# Mutational analysis of a minibinder against ribosomal protein uL11

Target, large ribosomal subunit protein uL11 from Canis lupus familiaris: MPPKFDPNEIKVVYLRCTGGEVGATSALAPKIGPLGLSPKKVGDDIAKATGDWKGLRITVKLTIQNRQAQIEVVPSASALIIKALKEPPRDRKKQKNIKHSGNITFDEIVNIARQMRHRSLARELSGTIKEILGTAQSVGCNVDGRHPHDIIDDINSGAVECPAS

Starting minibinder, 94 residues: DSEYDRRIKEVLRAIRRLLEERLGAEDVEIFKEGDGLVILAWVDDDAVQVYLYIEEGGRWRLKVVPEDVPREVLRALERLLEEMSRIEREFARQ

Structure prediction before any mutation:
Amino acid sequence: MPPKFDPNEIKVVYLRCTGGEVGATSALAPKIGPLGLSPKKVGDDIAKATGDWKGLRITVKLTIQNRQAQIEVVPSASALIIKALKEPPRDRKKQKNIKHSGNITFDEIVNIARQMRHRSLARELSGTIKEILGTAQSVGCNVDGRHPHDIIDDINSGAVECPAS
Amino acid sequence: DSEYDRRIKEVLRAIRRLLEERLGAEDVEIFKEGDGLVILAWVDDDAVQVYLYIEEGGRWRLKVVPEDVPREVLRALERLLEEMSRIEREFARQ
């Protein structure tokens, strides 16, 4: 019989931080210290892993196995929408100009839904798309120049078709 | 399927309301993680973190961090999660 505990056991901890910033060590220590990890090292690693999310409040997943931590950003639907809206820095203008503050495309909504699909409890992508549209409504963001609820209604009626995947 | 989604959405809404009303959560994230469920009830940067997972033999386990969540909230969560589990079993056999 193997030992009661498995040294390969995976442990998961969720944290929230501002992207790119090192959180206070005192906030991290109670959450990860008992797991054998250095709060300072983990905090530095989080700041590095969240560099693409500077200034956004995001959820981070720590997966801990064999005294090593893997860090994954777990973006909410709202964070993904806000990032899409705020990506008009000067570098963005060189590639593609996003000029509609408070507006994104339906294709971008679908892309966000695909990123969220495995975390969604909806059984089909169309259900996840409607979830993202609901979040866009809460953020105050239009989609293709329309109110998100109008697009949700069109999906429900069949006037707008959603991709299956 | 739309009936499954509707019933799950009703349970998720009840979970959110419970955590907002009893814990003062400003933001509640609920999502699938593997075969389990993760619920994060945020107040500022601190969360009550609720993990749902199935152990060998099919028994659901509830783990809460930090552990000082009121007993009445834990009982209400357990009832809502059992309802969700019942829905999953009902639609898995169809």
């Amino acid at each position: 019989m193997p030992p009661k505990f498995d040294p390969n056991e995976i442990k998961v901890v969720y944290l929230r931080c501002t992207g790119g910033e090192v959180g206070a060590t005192s906030a991290l220590a109670p959450k990860i210290g008992p797991l054998g990890l250095s709060p300072k090292k983990v905090g530095d690693d989080i700041a590095k892993a969240t560099g693409d999310w500077k200034g956004l409040r995001i959820t981070v997943k720590l997966t801990i196995q064999n005294r090593q931590a893997q860090i994954e950003v777990v973006p909410s639907a709202s964070a993904l929408i806000i990032k899409a809206l705020k990506e008009p820095p000067r570098d963005r203008k060189k590639q593609k100009n996003i000029k509609h503050s408070g507006n994104i495309t339906f294709d971008e909504i679908v892309n966000i839904a695909r990123q969220m699909r495995h975390r969604s409890l909806a059984r089909e992508l169309s259900g996840t798309i409607k979830e993202i549209l609901g979040t866009a409504q809460s953020v105050g963001c239009n989609v293709d120049g329309r109110h998100p609820h109008d697009i949700i209604d069109d999906i429900n009626s069949g006037a707008v078709e959603c991709p299956a995947s | 399927d739309s009936e499954y989604d509707r019933r799950i959405k009703e349970v998720l809404r009840a979970i959110r309301r419970l955590l907002e009303e009893r814990l003062g959560a400003e933001d509640v994230e609920i999502f699938k993680e593997g075969d389990g469920l993760v619920i994060l009830a945020w107040v500022d940067d601190d969360a009550v973190q609720v993990y749902l997972y199935i152990e060998e033999g099919g028994r659901w386990r509830l783990k809460v961090v930090p552990e000082d969540v009121p007993r009445e909230v834990l009982r209400a969560l357990e009832r809502l999660l059992e309802e969700m589990s019942r829905i999953e079993r009902e639609f898995a056999r169809q």

The site has two parts. One is a target β-sheet bearing Y14, R16, R57, T59 and K61, which faces the binder's own strands. The other is the target segment from R119 to R123, mostly loop, which meets the binder's first helix and first two strands.

All structures and binding effects described here come from computation, not from measurement. Each candidate is built on, and compared with, the best design so far, called the parent.

## 1. F91H

F91H is classified as affinity-neutral in the prediction. F91, in the binder's second helix, only grazes target R123, and histidine makes no stable contact. Binder D5 gains a salt bridge to R123 while losing its hydrogen bond to that residue's backbone. The phenyl ring appears dispensable, and the parent is retained.

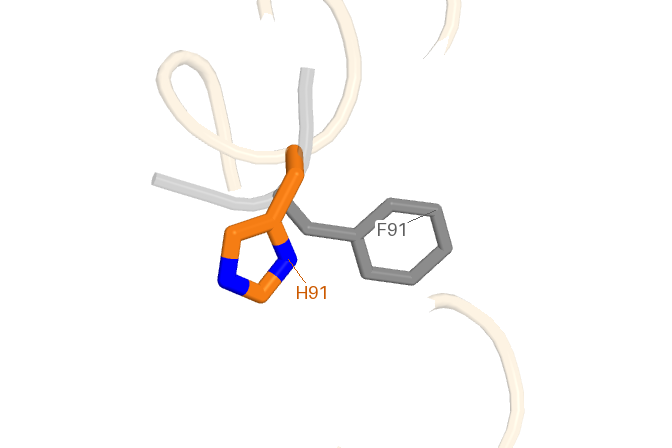
F91H, with the old binder overlaid on the new pose, the old side chain gray and the new orange; target residues, blue in other close-ups, are too distant to appear. Each close-up shows one of several predicted models, with close polar atoms joined by dashes; the text counts only contacts that most of the models share.

## 2. K32W+Y51L+F91V

With K32W+Y51L+F91V, binding is expected to decrease, although with some doubt. On the first strand, W32 keeps the backbone hydrogen bond to target R119 and adds contacts with S120. On the third, L51 loses the tyrosine's packing against target Y14, while V91 makes no lasting contact. Lost aromatic packing may contribute, but the effects are not separated, and the candidate is dropped.

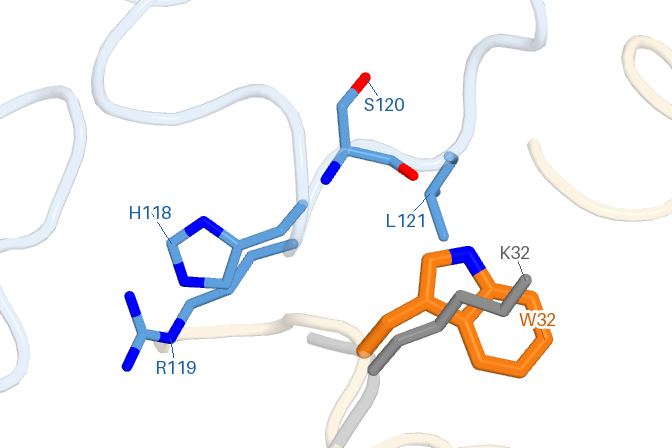
K32W beside target H118, R119, S120 and L121.

## 3. E33Y+W42D+F91E

The predicted effect of E33Y+W42D+F91E on binding is a large reduction. On the first strand, Y33 trades a hydrogen bond to target Y14 and a salt bridge to K61 for packing against K4, V12 and Y14. On the second, D42 forms salt bridges with target R16 and R57 but gives up the indole that covered L15 and R16. E91 has no stable partner, and the binder shifts on the target. New charge pairs apparently cannot make up for the combined losses, so the parent stays.

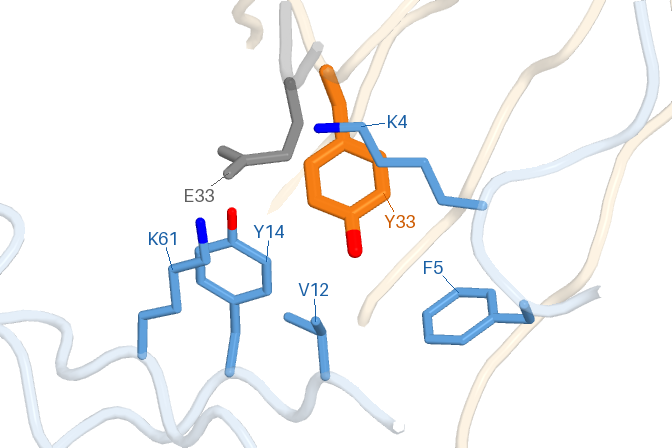
E33Y with target K4, F5, V12, Y14 and K61.

## 4. L62S

L62S is predicted to make the binder bind no differently. Neither residue at this fourth-strand position holds a contact with the target, which may explain the tolerance. The mutation is not kept.

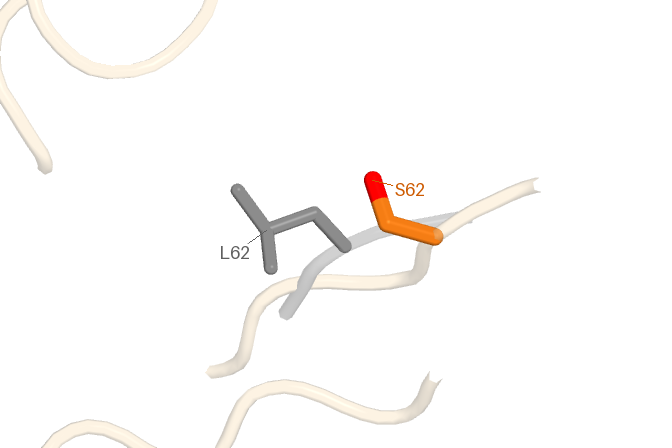
L62S, with no target residue near enough to draw.

## 5. M84D

With M84D in place, the modelled binder engages the target about as well as the parent. Neither side chain at this second-helix position contacts the target consistently. Binder D1 and E90 gain salt bridges to target R123 without net benefit, and the parent is unchanged.

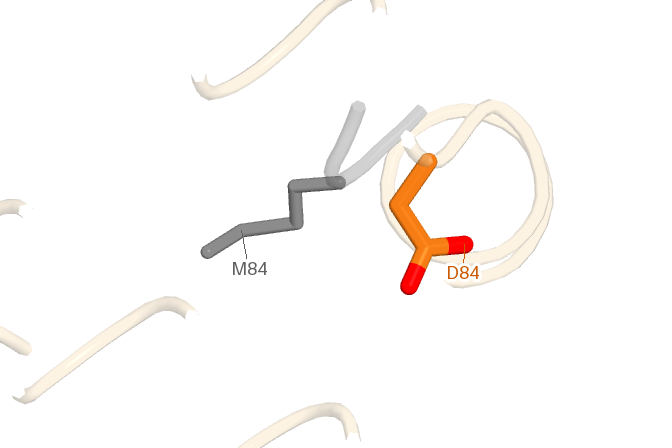
M84D, with the old binder overlaid on the new pose and no target residue in range.

## 6. Y4R+D45E+E88Y

The computed classification of Y4R+D45E+E88Y is affinity-neutral. In the binder's helices, R4 and Y88 both hydrogen-bond to the backbone of target L121, but R4 also puts a positive charge near target R123. Loop residue E45 preserves the salt bridge to target R57. Repulsion may offset the new bonds, and none of the mutations is retained.

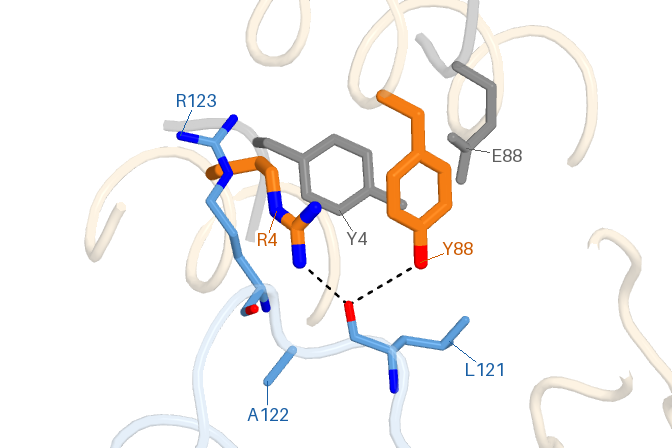
Y4R and E88Y near target L121, A122 and R123.

## 7. F31E

For F31E, binding is expected to fall relative to the parent. On the first strand, F31 lies against target Y14 and R119. Glutamate forms a salt bridge with R119 and touches V74 but loses Y14, and neighbouring binder K32 loses its backbone hydrogen bond to R119. This single mutation suggests that nonpolar packing and backbone pairing matter more here than an added charge pair. F31 stays.

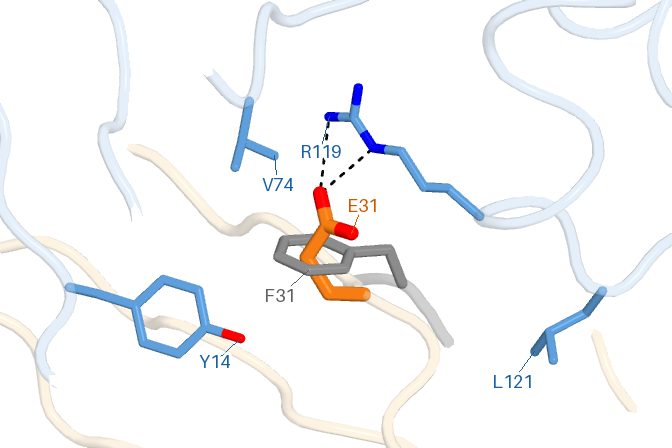
F31E among target Y14, V74, R119 and L121.

## 8. S2D+L23V+A47D

Judged against the parent, S2D+L23V+A47D improves predicted binding. None of the original residues has a stable target contact. Now D2, in the first helix, forms a salt bridge with target K130, and D47, on the third strand, forms one with target K31. V23 remains off the interface. The carboxylates plausibly help by reaching lysines without sacrificing existing contacts, though no mutation can be credited alone. This candidate becomes the parent.

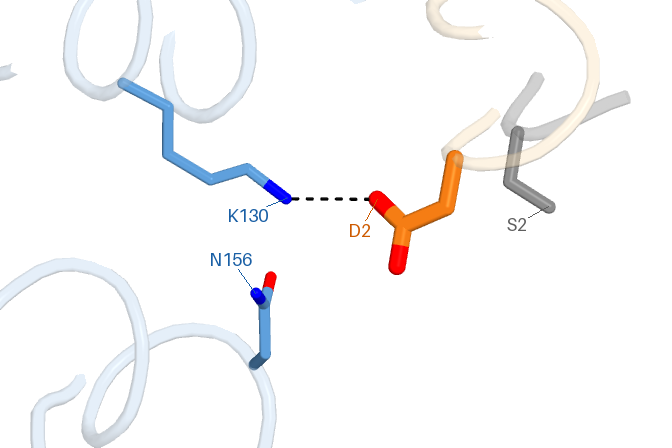
S2D with target K130 and N156.

## 9. E10R+E33D+R75E

E10R+E33D+R75E leaves predicted binding essentially unchanged. The shorter D33 keeps both the hydrogen bond to target Y14 and the salt bridge to K61, and helical positions 10 and 75 stay out of contact. The salt bridge from binder D2 to target K130 disappears as other contacts form. The parent is kept.

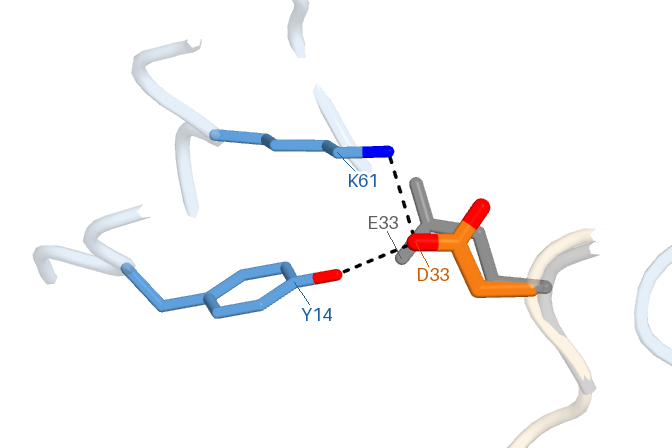
E33D with target Y14 and K61.

## 10. D1E+Q49D+L62V

Carrying D1E+Q49D+L62V, the binder is predicted to engage the target as well as the parent does. On the third strand, D49 exchanges glutamine's packing and backbone hydrogen bond at target Y14 for a salt bridge with target K31, perhaps an even trade. Position 1 stays marginal and position 62 out of contact. The mutations are not carried forward.

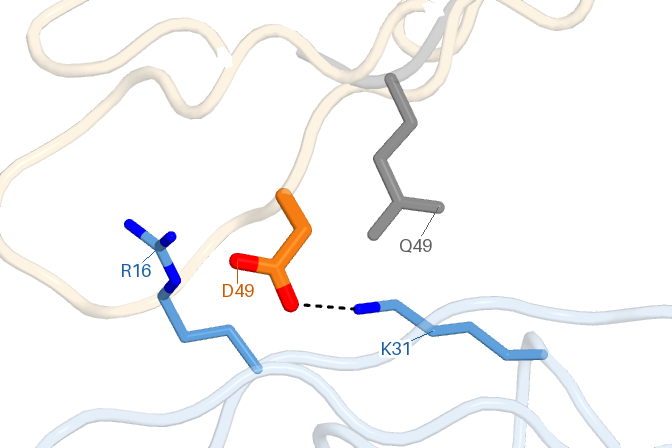
Q49D near target R16 and K31, with the old binder overlaid on the new pose.

## 11. D5L+F31I+Y51L

D5L+F31I+Y51L is predicted to be affinity-neutral. L5 packs against target L121 and A122 but lacks aspartate's hydrogen bond to the R123 backbone. I31 keeps target Y14 and V74 while losing R119, and L51 loses target V12 and Y14. The binder settles into a shifted pose, where new salt bridges from its K9 and E33 to target E131 and R119, respectively, may compensate. The parent stands.

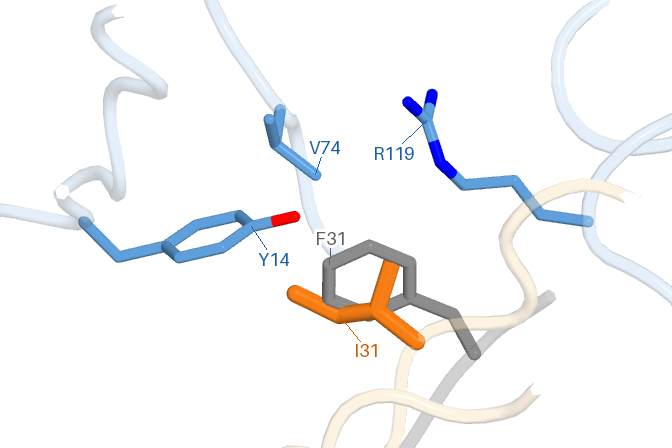
F31I with target Y14, V74 and R119.

## 12. I8T

With I8T, binding is expected to increase slightly. In the first helix, I8 rests against target L121, whereas threonine has no steady contact in this model. Elsewhere, the backbone of binder D46 gains a hydrogen bond to target K31, and binder Y4 loses one to L121. These contacts do not readily explain the gain. T8 enters the parent.

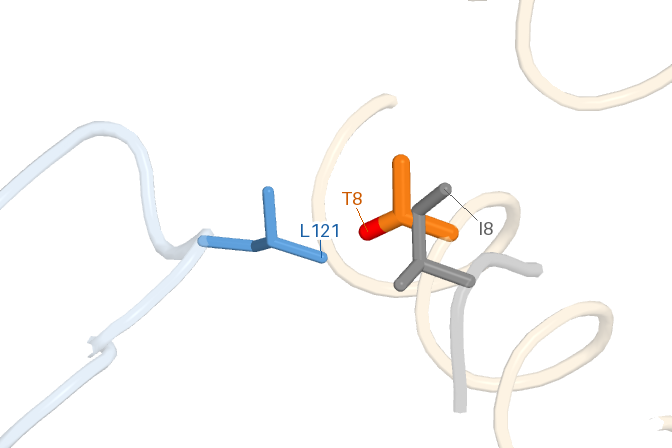
I8T beside target L121.

## 13. E10R+E33D+V69A

The computed effect of E10R+E33D+V69A is probably a reduction in binding. D33 again holds target Y14 and K61, while R10 and loop residue A69 make no stable contact. Binder D2 loses its salt bridge to target K130, and D5 its hydrogen bond to target R123. E10R and E33D also appear in the neutral candidate 9, but both the parent and the third mutation differ, so V69A cannot be singled out. The candidate is set aside.

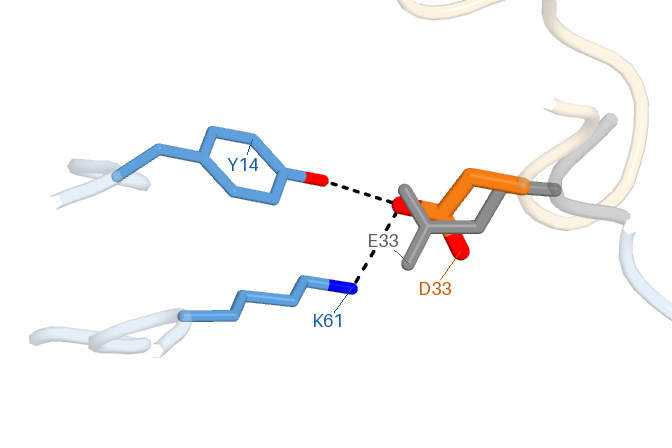
E33D alongside target Y14 and K61.

## 14. E55R+L62I+R71E

E55R+L62I+R71E is predicted to make the binder bind slightly better. These positions, on the third strand, fourth strand and second helix, have no stable target contact before or after. Binder M84 gains packing against target L121, while F31 loses it at target Y14. Any benefit is presumably indirect, and the contacts leave its source unclear. All three mutations join the parent.

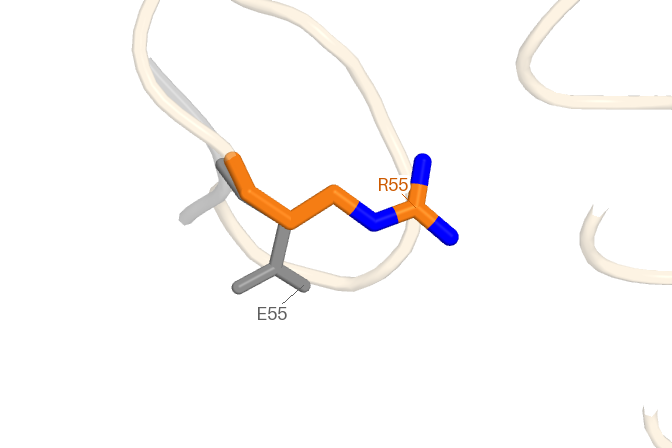
E55R, with no target residue close enough to show.

## 15. K32R

With K32R in place, modelled binding is weaker than in the parent. Arginine retains the backbone hydrogen bond to target R119 and the packing against R119 and L121, but brings its charge close to target R117. Binder D5 also loses its contacts with target A122 and R123. Repulsion of the larger cationic group is a plausible cause, and K32 is kept.

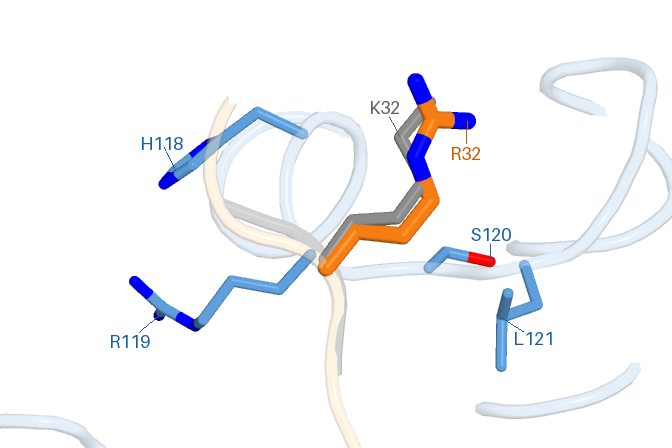
K32R with target H118, R119, S120 and L121.

## 16. V50T

The prediction classes V50T as affinity-neutral. On the third strand, threonine packs against target Y14 as valine does, probably because the two share a β-branched shape. The parent is retained.

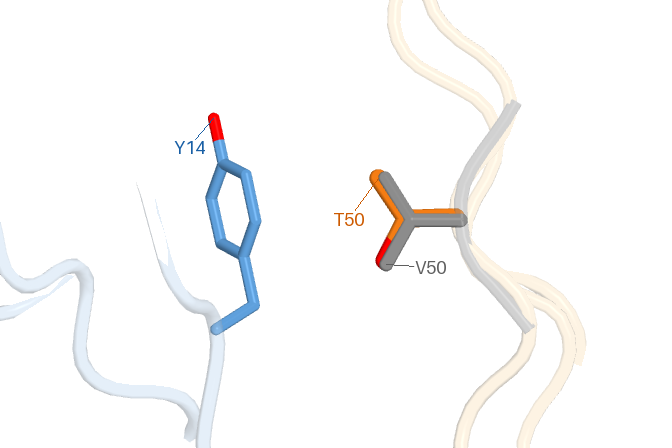
V50T beside target Y14.

## The best design and what the target favors

Best design overall: DDEYDRRTKEVLRAIRRLLEERVGAEDVEIFKEGDGLVILAWVDDDDVQVYLYIREGGRWRIKVVPEDVPEEVLRALERLLEEMSRIEREFARQ

This is candidate 14, which carries S2D+I8T+L23V+A47D+E55R+L62I+R71E. It is predicted to bind far better than the starting design, and its interface is modelled with confidence.

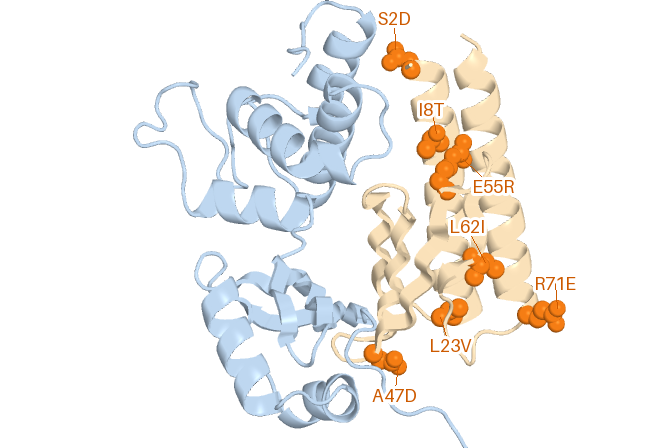
The final complex, with the target pale blue, the binder pale orange and side chains that differ from the start as orange spheres.

The predictions favor a nonpolar center surrounded by acidic side chains. Binder V38, L40 and V50 cover target Y14, W42 lies over target L15 and R16, and F31 meets target V74 and R119. Binder T8, L37 and M84 gather around target L121, and K32 pairs its backbone with that of target R119. Threonine is tolerated at position 50, as is isoleucine at 31 in the combination tested.

Around this center, carboxylates suit the target's basic residues. Binder D27, E29 and D45 pair with target R16, D45 also with R57, E33 with K61, D1 with R123, and D2 with K130. D47 arrives in an improving candidate, but its salt bridge is absent from the final model.

The models favor adding such charges where no packing is given up, although an extra salt bridge does not guarantee a gain. They disfavor glutamate at binder position 31, arginine at 32 near target R117, and the combined mutation that replaces the acid at 33 and the tryptophan at 42 along with F91.